Side-chain swaps in a nanobody against secondary thiamine-phosphate synthase enzyme

The target is a protein annotated as secondary thiamine-phosphate synthase enzyme, or possibly one domain of it. The site combines a short helix with a beta strand whose backbone is open to hydrogen bonding. The binder is a nanobody, a single antibody domain of 117 residues with three variable loops, CDR1 to CDR3, on a supporting framework. All structures and binding outcomes here come from prediction, not from measurement.

Target sequence: MFTDITDDIQAIVPNKFQGLVNIYSPHSTCSVFQTENELLHLVDVRFFLDNLVPYAKEPEGKQRNVKYLHDLISLRADVPADERINGHSHIRSLFFNSSENVPIKDSKLLLGKWKRIFFVELDPMRKRELIVTFINGHN

Starting nanobody sequence: EVQLVESGGGLVQPGGSLTLSCAASGFEFSETPMAWYRQAPGKKRELVAFINIGDLEIYMDSVKGRFTISRDNAKNSVYLQMNSLRAEDTAVYYCAAIERRTLGISWGQGTLVTVSS

Co-folded model of the target and the binder:
């Protein structure tokens, strides 16, 4: 669900750069956000998402009384036959950003001591893709 | 000794396609993020695309939707599929291996891509 991408983004910042990086997640069930990389905190985030927008089925056959109309998308003629049951993932993505902007000084991301950049994957097994734009600041 | 050998460059017309390949050796490829950079005459070397060890793909906005990076860990190879090529894509393209802890970069020798009528 959460992948710390901070080092990947730092690796691609141009030399002698000052400005912003825009990090855009183009997939509807993926997002970016910034938080602490701490295991108990990330577990709390997962529990929050499950309480707010639960998956319609439990792994061990326990049926939740939650229905999403988007889970019926496979009944539409214009949808690939392998479309996944992911109505919860589409709704969950609305609580995250499609993009993040991070200031850069001397080619370094200006992140606070504990802040990390995360790629959020709310529907696993999708292709993982981000688009970046480097925006020069005033010198 | 890290070695990165690019191939697949050449002359192509605008709107055309090329596939670049990079054969890697001398390091643990499956544990190494890989990238393609390019350098046009008189310009700084710039990122084109990046792929991490978990297959996350990162693209510059200028190539969005036209270029695709991929890796094959069984063949120790990284690829760049370039479609809808434009004159501004003319550059020497470099394969890069990125050390995650140090952010050090190992470079290939480059392969020239020329997009011209």
């Amino acid at each position: 669900m959460f992948t710390d991408i901070t080092d990947d983004i730092q690796a691609i910042v141009p030399n002698k750069f000052q400005g912003l990086v825009n990090i855009y997640s183009p997939h509807s069930t993926c997002s970016v956000f910034q938080t602490e990389n701490e295991l108990l905190h990330l577990v709390d985030v997962r529990f929050f998402l499950d309480n707010l927008v639960p998956y319609a089925k439990e792994p061990e056959g326990k049926q939740r009384n939650v229905k999403y109309l988007h889970d019926l998308i496979s009944l539409r003629a214009d949808v690939p036959a392998d479309e996944r049951i992911n109505g919860h993932s589409h709704i969950r993505s609305l609580f995250f950003n499609s993009s993040e902007n991070v200031p850069i000084k001397d080619s370094k991301l200006l992140l606070g001591k504990w802040k990390r950049i995360f790629f959020v994957e709310l529907d696993p097994m999708r292709k993982r893709e981000l688009i970046v734009t480097f925006i020069n600041g005033h010198n | 000794e890290v070695q990165l050998v690019e191939s697949g460059g050449g002359l192509v017309q605008p709107g055309g396609s090329l596939t670049l390949s990079c054969a890697a050796s001398g390091f643990e490829f499956s544990e190494t993020p890989m990238a393609w950079y390019r350098q046009a005459p008189g310009k700084k070397r710039e990122l084109v695309a990046f792929i991490n060890i978990g297959d996350l793909e990162i693209y510059m906005d200028s190539v969005k939707g036209r270029f695709t990076i991929s890796r094959d860990n069984a063949k120790n190879s990284v690829y760049l599929q370039m479609n809808s090529l434009r004159a501004e894509d003319t550059a020497v393209y470099y394969c890069a291996a990125i050390e995650r802890r140090t952010l050090g970069i190992s470079w290939g020798q480059g392969t020239l891509v020329t997009v011209s009528s």

Residues are numbered sequentially along each chain, without an antibody numbering scheme. In the starting model, the nanobody's CDR2 and the framework just after it run alongside the target strand from R128 to F134. Side chains from the framework, CDR2 and CDR3 meet the target helix, which spans D7 to I12. Each variant is built from and compared with the template, meaning the best design so far.

1. F50I/Y59N changes two CDR2 residues of the starting design. Binder F50 rests against target D8 and I12, while Y59 touches target E129 and I131 and makes backbone hydrogen bonds with L130 and V132. The pair is predicted to leave the nanobody far less able to bind. No reliable bound arrangement emerges, so the new contacts are unknown. Both swaps remove an aromatic ring, but this variant alone cannot divide the blame between them.

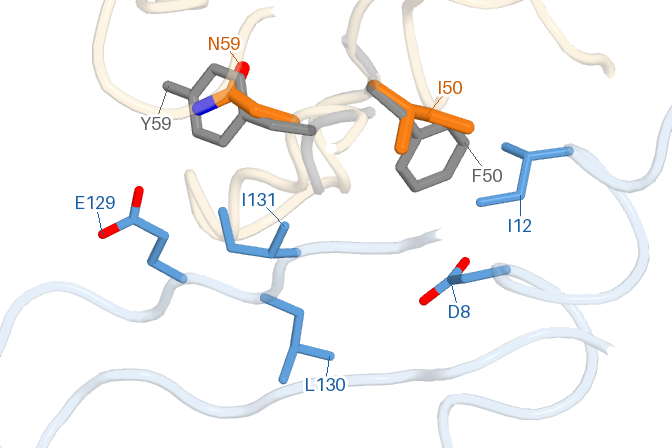
F50I/Y59N is overlaid on the template's pose near target D8, I12, E129 and I131, with old side chains gray, new ones orange and target residues blue. Each close-up shows one of several predicted models, with close polar atoms joined by dashes; the text goes by what most predictions agree on, which may be fewer bonds.

2. I58N puts a polar amide in place of a CDR2 isoleucine that touches target I12 and V132. With it in place, predicted binding is far weaker than for the template, and the nanobody cannot be placed with confidence. Isoleucine bridges nonpolar groups on the target's helix and strand. Asparagine is similar in size, but would probably give up water there without finding hydrogen-bond partners in return.

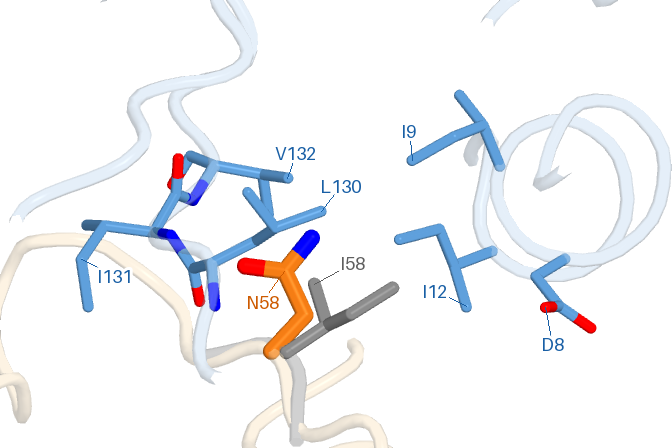
I58N is overlaid on the template's pose among target I9, I12, L130 and V132.

3. F50T/L103V shrinks two binder residues facing the helix: F50, which lies on target D8 and I12, and L103 in CDR3, which lies on target Q10 and A11. With both installed, the nanobody is expected to prove a far inferior binder. The model finds no convincing complex. Reduced coverage of the helix is a plausible cause, though neither swap is tested by itself.

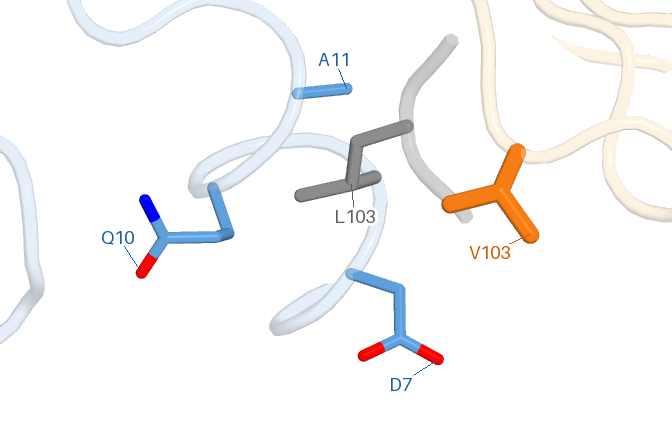
L103V is overlaid on the template's pose beside target D7, Q10 and A11.

4. L56F enlarges a CDR2 leucine that nestles among target I5, F119, R128, E129 and L130. If this swap is applied, predicted binding goes down sharply, and no dependable pose remains. Both side chains are hydrophobic, so the likely problem is shape. A broad, rigid ring may not fit the space that accepts leucine's small forked tip.

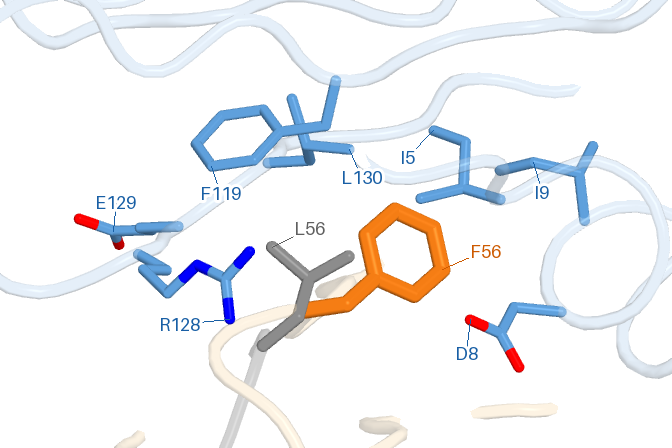
L56F is overlaid on the template's pose among target I5, F119, R128 and L130.

5. G54D adds an acidic side chain to a CDR2 glycine whose backbone hydrogen-bonds to target R128. The predicted verdict is a large loss, with no trustworthy structure to inspect. An aspartate near an arginine may look like a ready-made salt bridge. However, glycine permits tight approaches and backbone angles that other residues resist, and the loop may depend on that freedom.

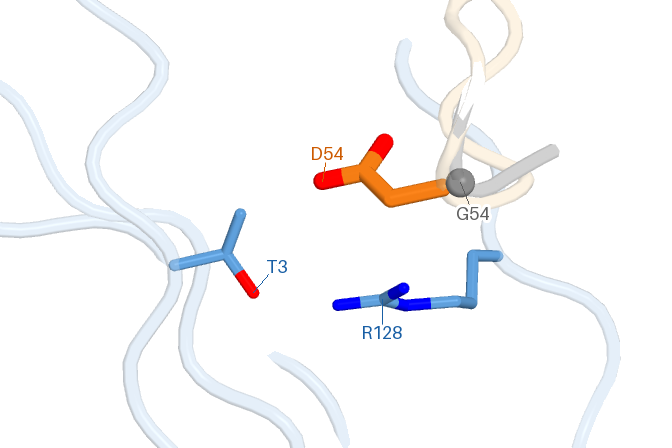
G54D is overlaid on the template's pose near target T3 and R128.

6. F50I, now alone, replaces the binder ring that covers target D8 and I12. Benchmarked against the template, it ranks far lower for predicted binding, and its position on the target is uncertain. This swap is therefore damaging even without Y59N. Isoleucine keeps the position nonpolar, which suggests that phenylalanine's reach or flat face matters against the helix.

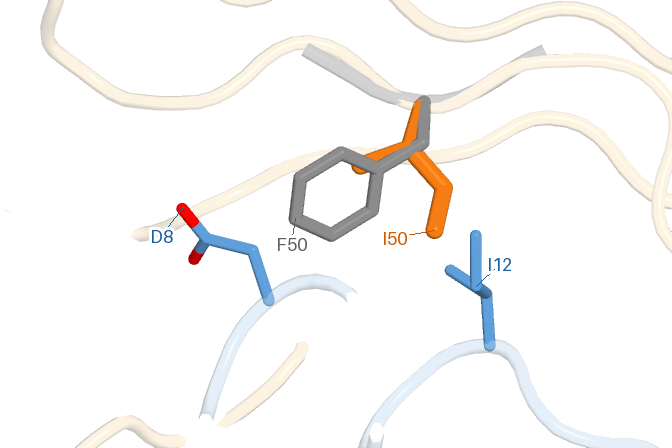
F50I is overlaid on the template's pose next to target D8 and I12.

7. I105T makes a CDR3 residue smaller and more polar, at a position with no lasting target contact. The variant is predicted to leave the nanobody better able to bind, and it becomes the template. T105 also stays clear of the target, and binder Y59 loses its contact with target I131. These contacts do not explain the gain, although an indirect effect on CDR3 shape is possible.

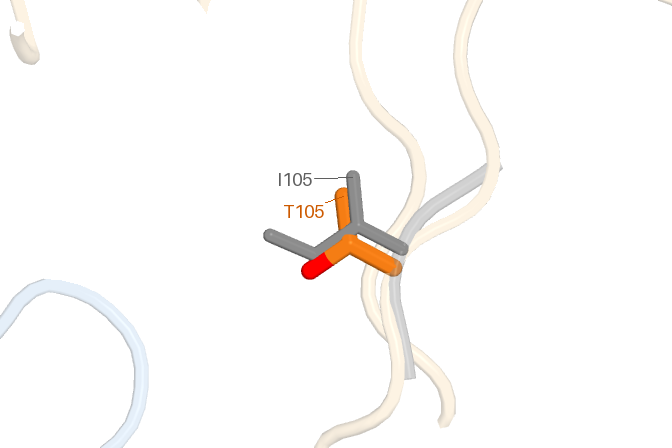
I105T is shown with no target residue close enough to draw.

8. Y59R puts a long, positively charged side chain on the CDR2 residue whose backbone pairs with target L130 and V132. With it in place, computed binding is far weaker than for the I105T template, and no credible complex results. Arginine can make the same backbone bonds in principle, so those bonds do not account for the loss. The tyrosine ring may help hold this stretch of the binder in shape.

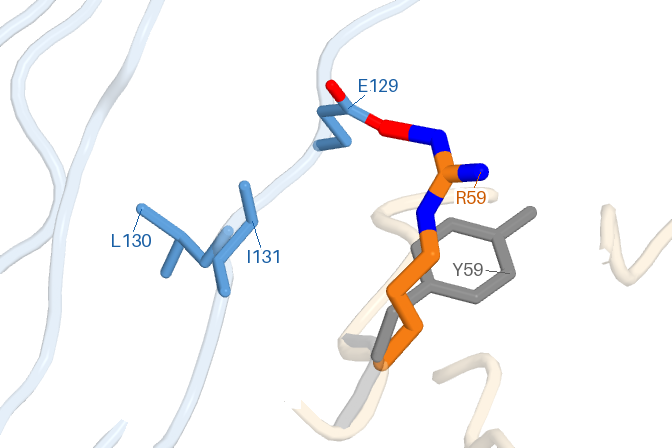
Y59R is shown beside target E129, L130 and I131.

9. G54D/E57T alters two CDR2 positions. Binder G54 bonds through its backbone to target R128, while E57 forms a salt bridge with target K127 and pairs with the backbone of R128 and L130. With both installed, the nanobody is expected to be a much poorer binder. Its placement is unresolved. Since G54D alone is heavily penalized on the earlier template, this shows only that E57T does not rescue it.

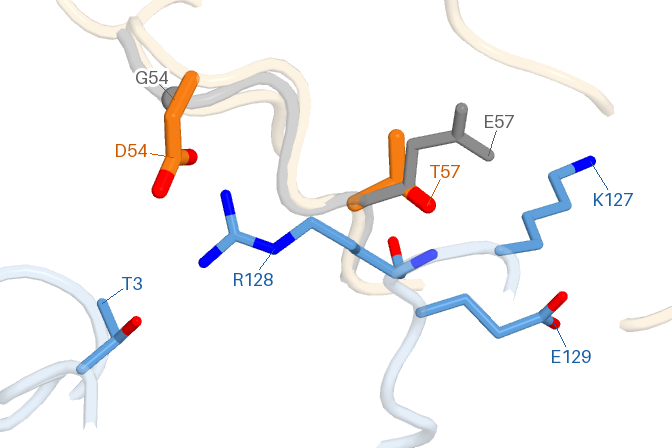
G54D/E57T is overlaid on the template's pose near target K127, R128 and E129.

10. I98V trims one carbon from a CDR3 side chain that leans on target A11. If it is applied, predicted binding stays about flat, and the template keeps I98. Valine only grazes A11. Loosening this contact has little apparent cost, so it is probably a minor part of the interface.

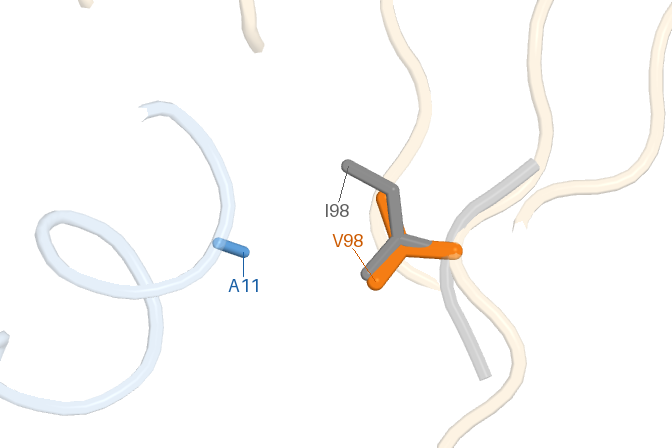
I98V is shown next to target A11.

11. L56Y brings a hydroxyl-bearing ring to the binder position surrounded by target I5, F119, R128, E129 and L130. The computed verdict is a large loss. Tyrosine touches target T3, I5, D8 and L130 and hydrogen-bonds to D8, but leaves F119, R128 and E129. Elsewhere, binder I58 and D61 gain some packing, N52 stops packing against target D8, and the hydrogen bonds from G54 to target R128 and from D61 to target T133 disappear. As with phenylalanine, the ring seems too bulky for leucine's place, and a new hydrogen bond does not appear to offset the rearrangement.

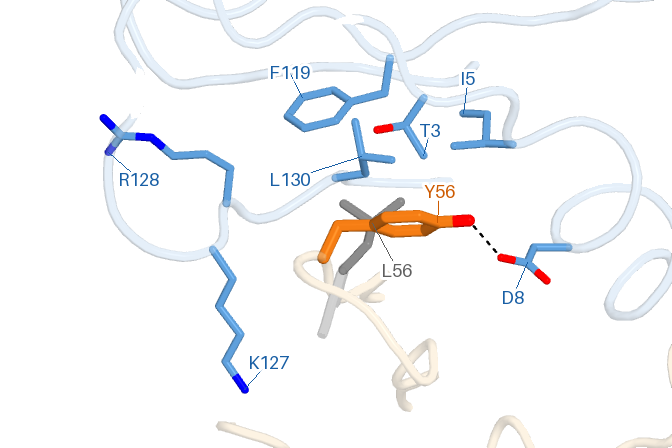
L56Y is shown among target T3, I5, D8, F119, R128 and L130.

12. Y59N, this time alone, puts a short amide on the binder residue that pairs with the backbone of target L130 and V132. Against the template, it ranks far lower for predicted binding and yields no reliable pose. Tyrosine generally favors beta structure more than asparagine or arginine does, so both replacements may weaken the strand that presents those bonds.

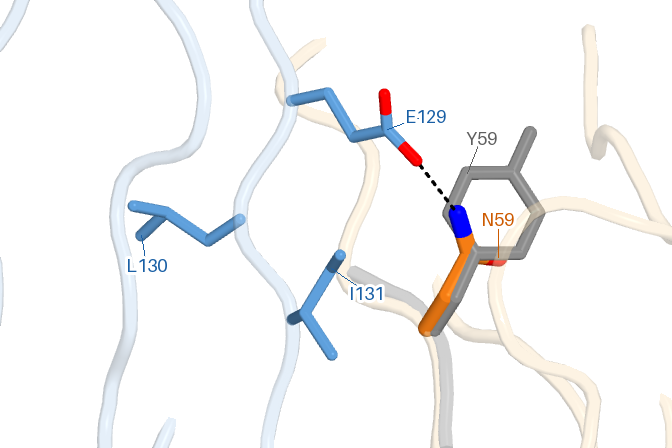
Y59N is shown beside target E129, L130 and I131.

13. E28T/G104A removes a negative charge from CDR1 and adds a methyl group in CDR3. Neither original residue touches the target consistently. The pair is predicted to leave the nanobody better able to bind, and both swaps join I105T in the template. The new residues make no stable target contact either, so the cause is unclear. Alanine might stiffen CDR3, but neither swap can be credited separately.

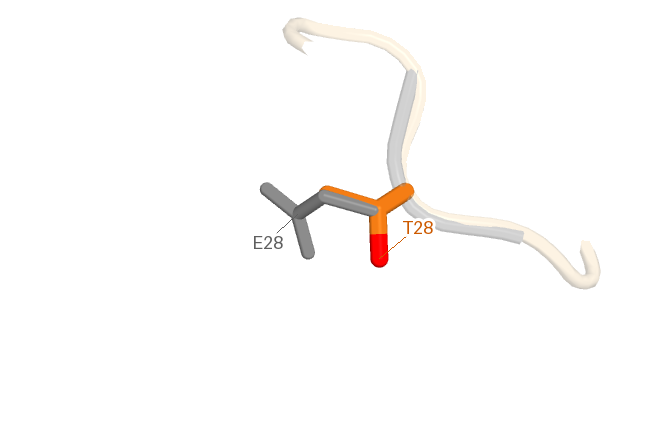
E28T is shown with no target residue within drawing range.

14. L56M substitutes a flexible, unbranched side chain for the binder leucine lodged among target I5, F119, R128, E129 and L130. With it in place, modelled binding is weaker than for the template. Methionine keeps these neighbors except E129. The penalty is milder than for either ring, plausibly because methionine can bend into the space, though it fills it less well than leucine.

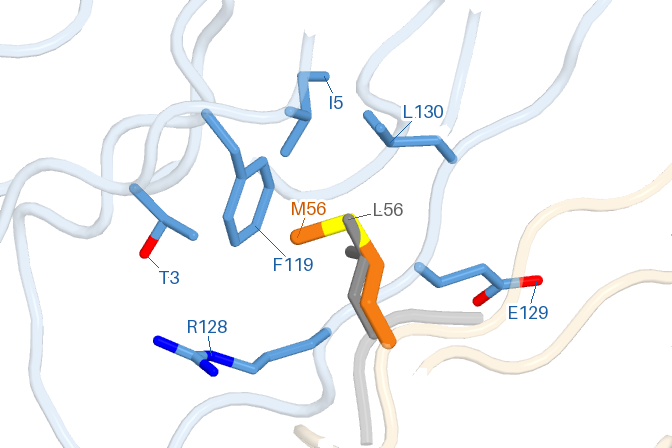
L56M is shown among target I5, F119, R128, E129 and L130.

15. Y59P places proline where the binder backbone hydrogen-bonds with target L130 and V132. With it installed, the nanobody is expected to prove far inferior, and the model cannot settle on a bound position. Proline lacks the backbone NH needed for full strand pairing and tends to kink a strand. That probably adds to the cost of losing tyrosine, seen already with arginine and asparagine.

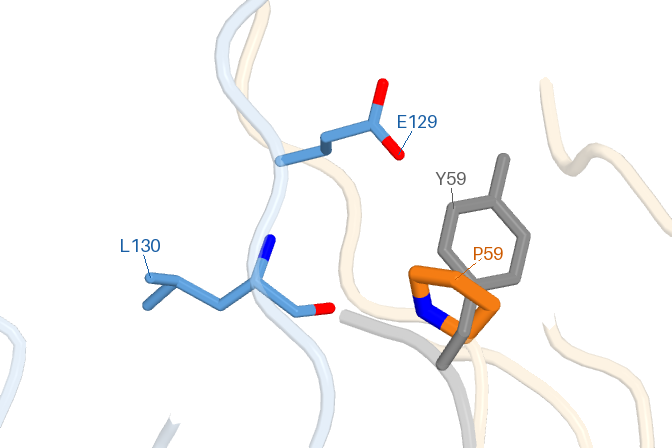
Y59P is overlaid on the template's pose beside target E129 and L130.

16. P33N replaces a CDR1 proline that has no persistent contact with the target. If it is applied, predicted binding goes up, and the swap is carried into the template. N33 hydrogen-bonds to target D8, while binder N52 stops packing against D8 but keeps its own hydrogen bond to it. An amide is a good donor for a carboxylate, so the added bond is a likely source of the gain, though removing proline may also relax the backbone.

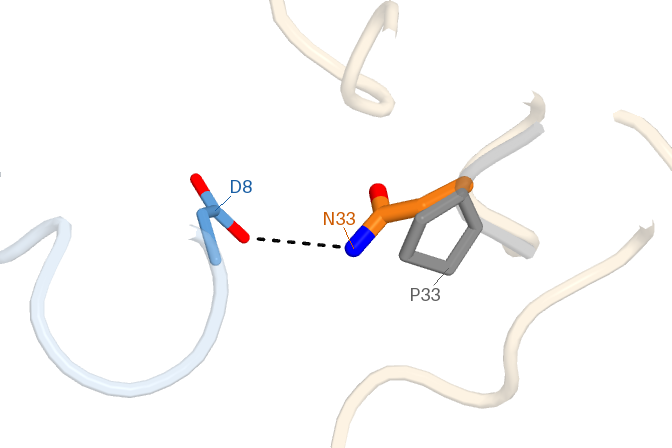
P33N is shown next to target D8.

17. R100I exchanges a CDR3 arginine that only brushes target D7 for a nonpolar residue. Benchmarked against the template, it ranks about equally for predicted binding, so R100 stays. Isoleucine makes no sustained target contact. Although arginine and aspartate carry opposite charges, their glancing encounter apparently contributes little.

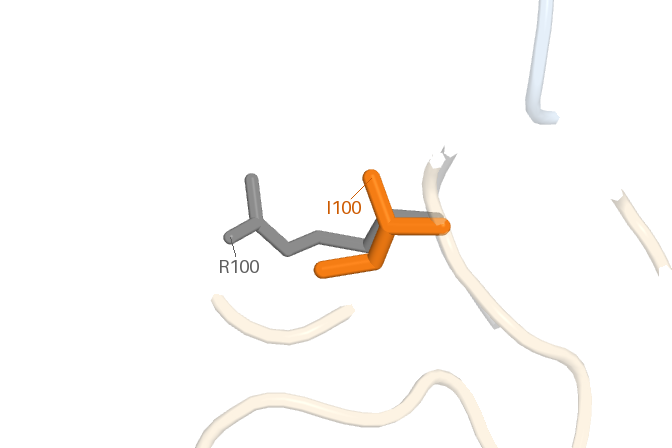
R100I is shown with no target residue near enough to include.

The best design overall is variant 16, which carries E28T/P33N/G104A/I105T. It ranks far above the starting nanobody for predicted binding, and its interface is modelled with confidence.

Final nanobody sequence: EVQLVESGGGLVQPGGSLTLSCAASGFTFSETNMAWYRQAPGKKRELVAFINIGDLEIYMDSVKGRFTISRDNAKNSVYLQMNSLRAEDTAVYYCAAIERRTLATSWGQGTLVTVSS

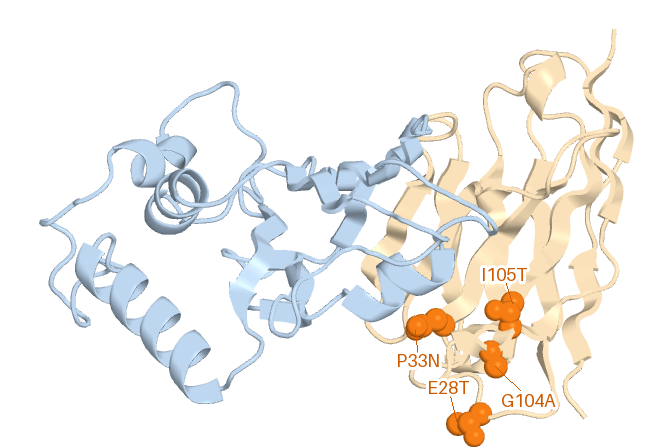
The whole final complex is shown with the target pale blue, the binder pale orange and the side chains that differ from the start as orange spheres.

The predictions favor a binder that pairs with the target's strand while covering the neighboring helix. Binder E57, Y59 and D61 supply backbone hydrogen bonds to target R128, L130 and V132. Side-chain identity matters even here, since tyrosine at 59 is strongly preferred over arginine, asparagine or proline. The framework extends this contact, with M60 against target F134 and K64 forming a salt bridge with target E129, although no swap tests either.

Around that pairing, the favored binder side chains are nonpolar and closely fitted: phenylalanine at 50 against target D8 and I12, leucine at 56 against F119 and L130, and isoleucine at 58 against V132. Glycine is favored over aspartate at binder position 54, and asparagines at 33 and 52 give target D8 polar partners. Away from the interface, the predictions prefer binder T105 and the T28/A104 pair, for reasons the contacts do not reveal. Binder positions 98 and 100 each tolerate the swap tried.

The changes to avoid in the binder, according to these predictions, are a ring or a floppier chain at 56, a smaller side chain at 50, a polar amide at 58, an acid at 54, and the loss of tyrosine at 59.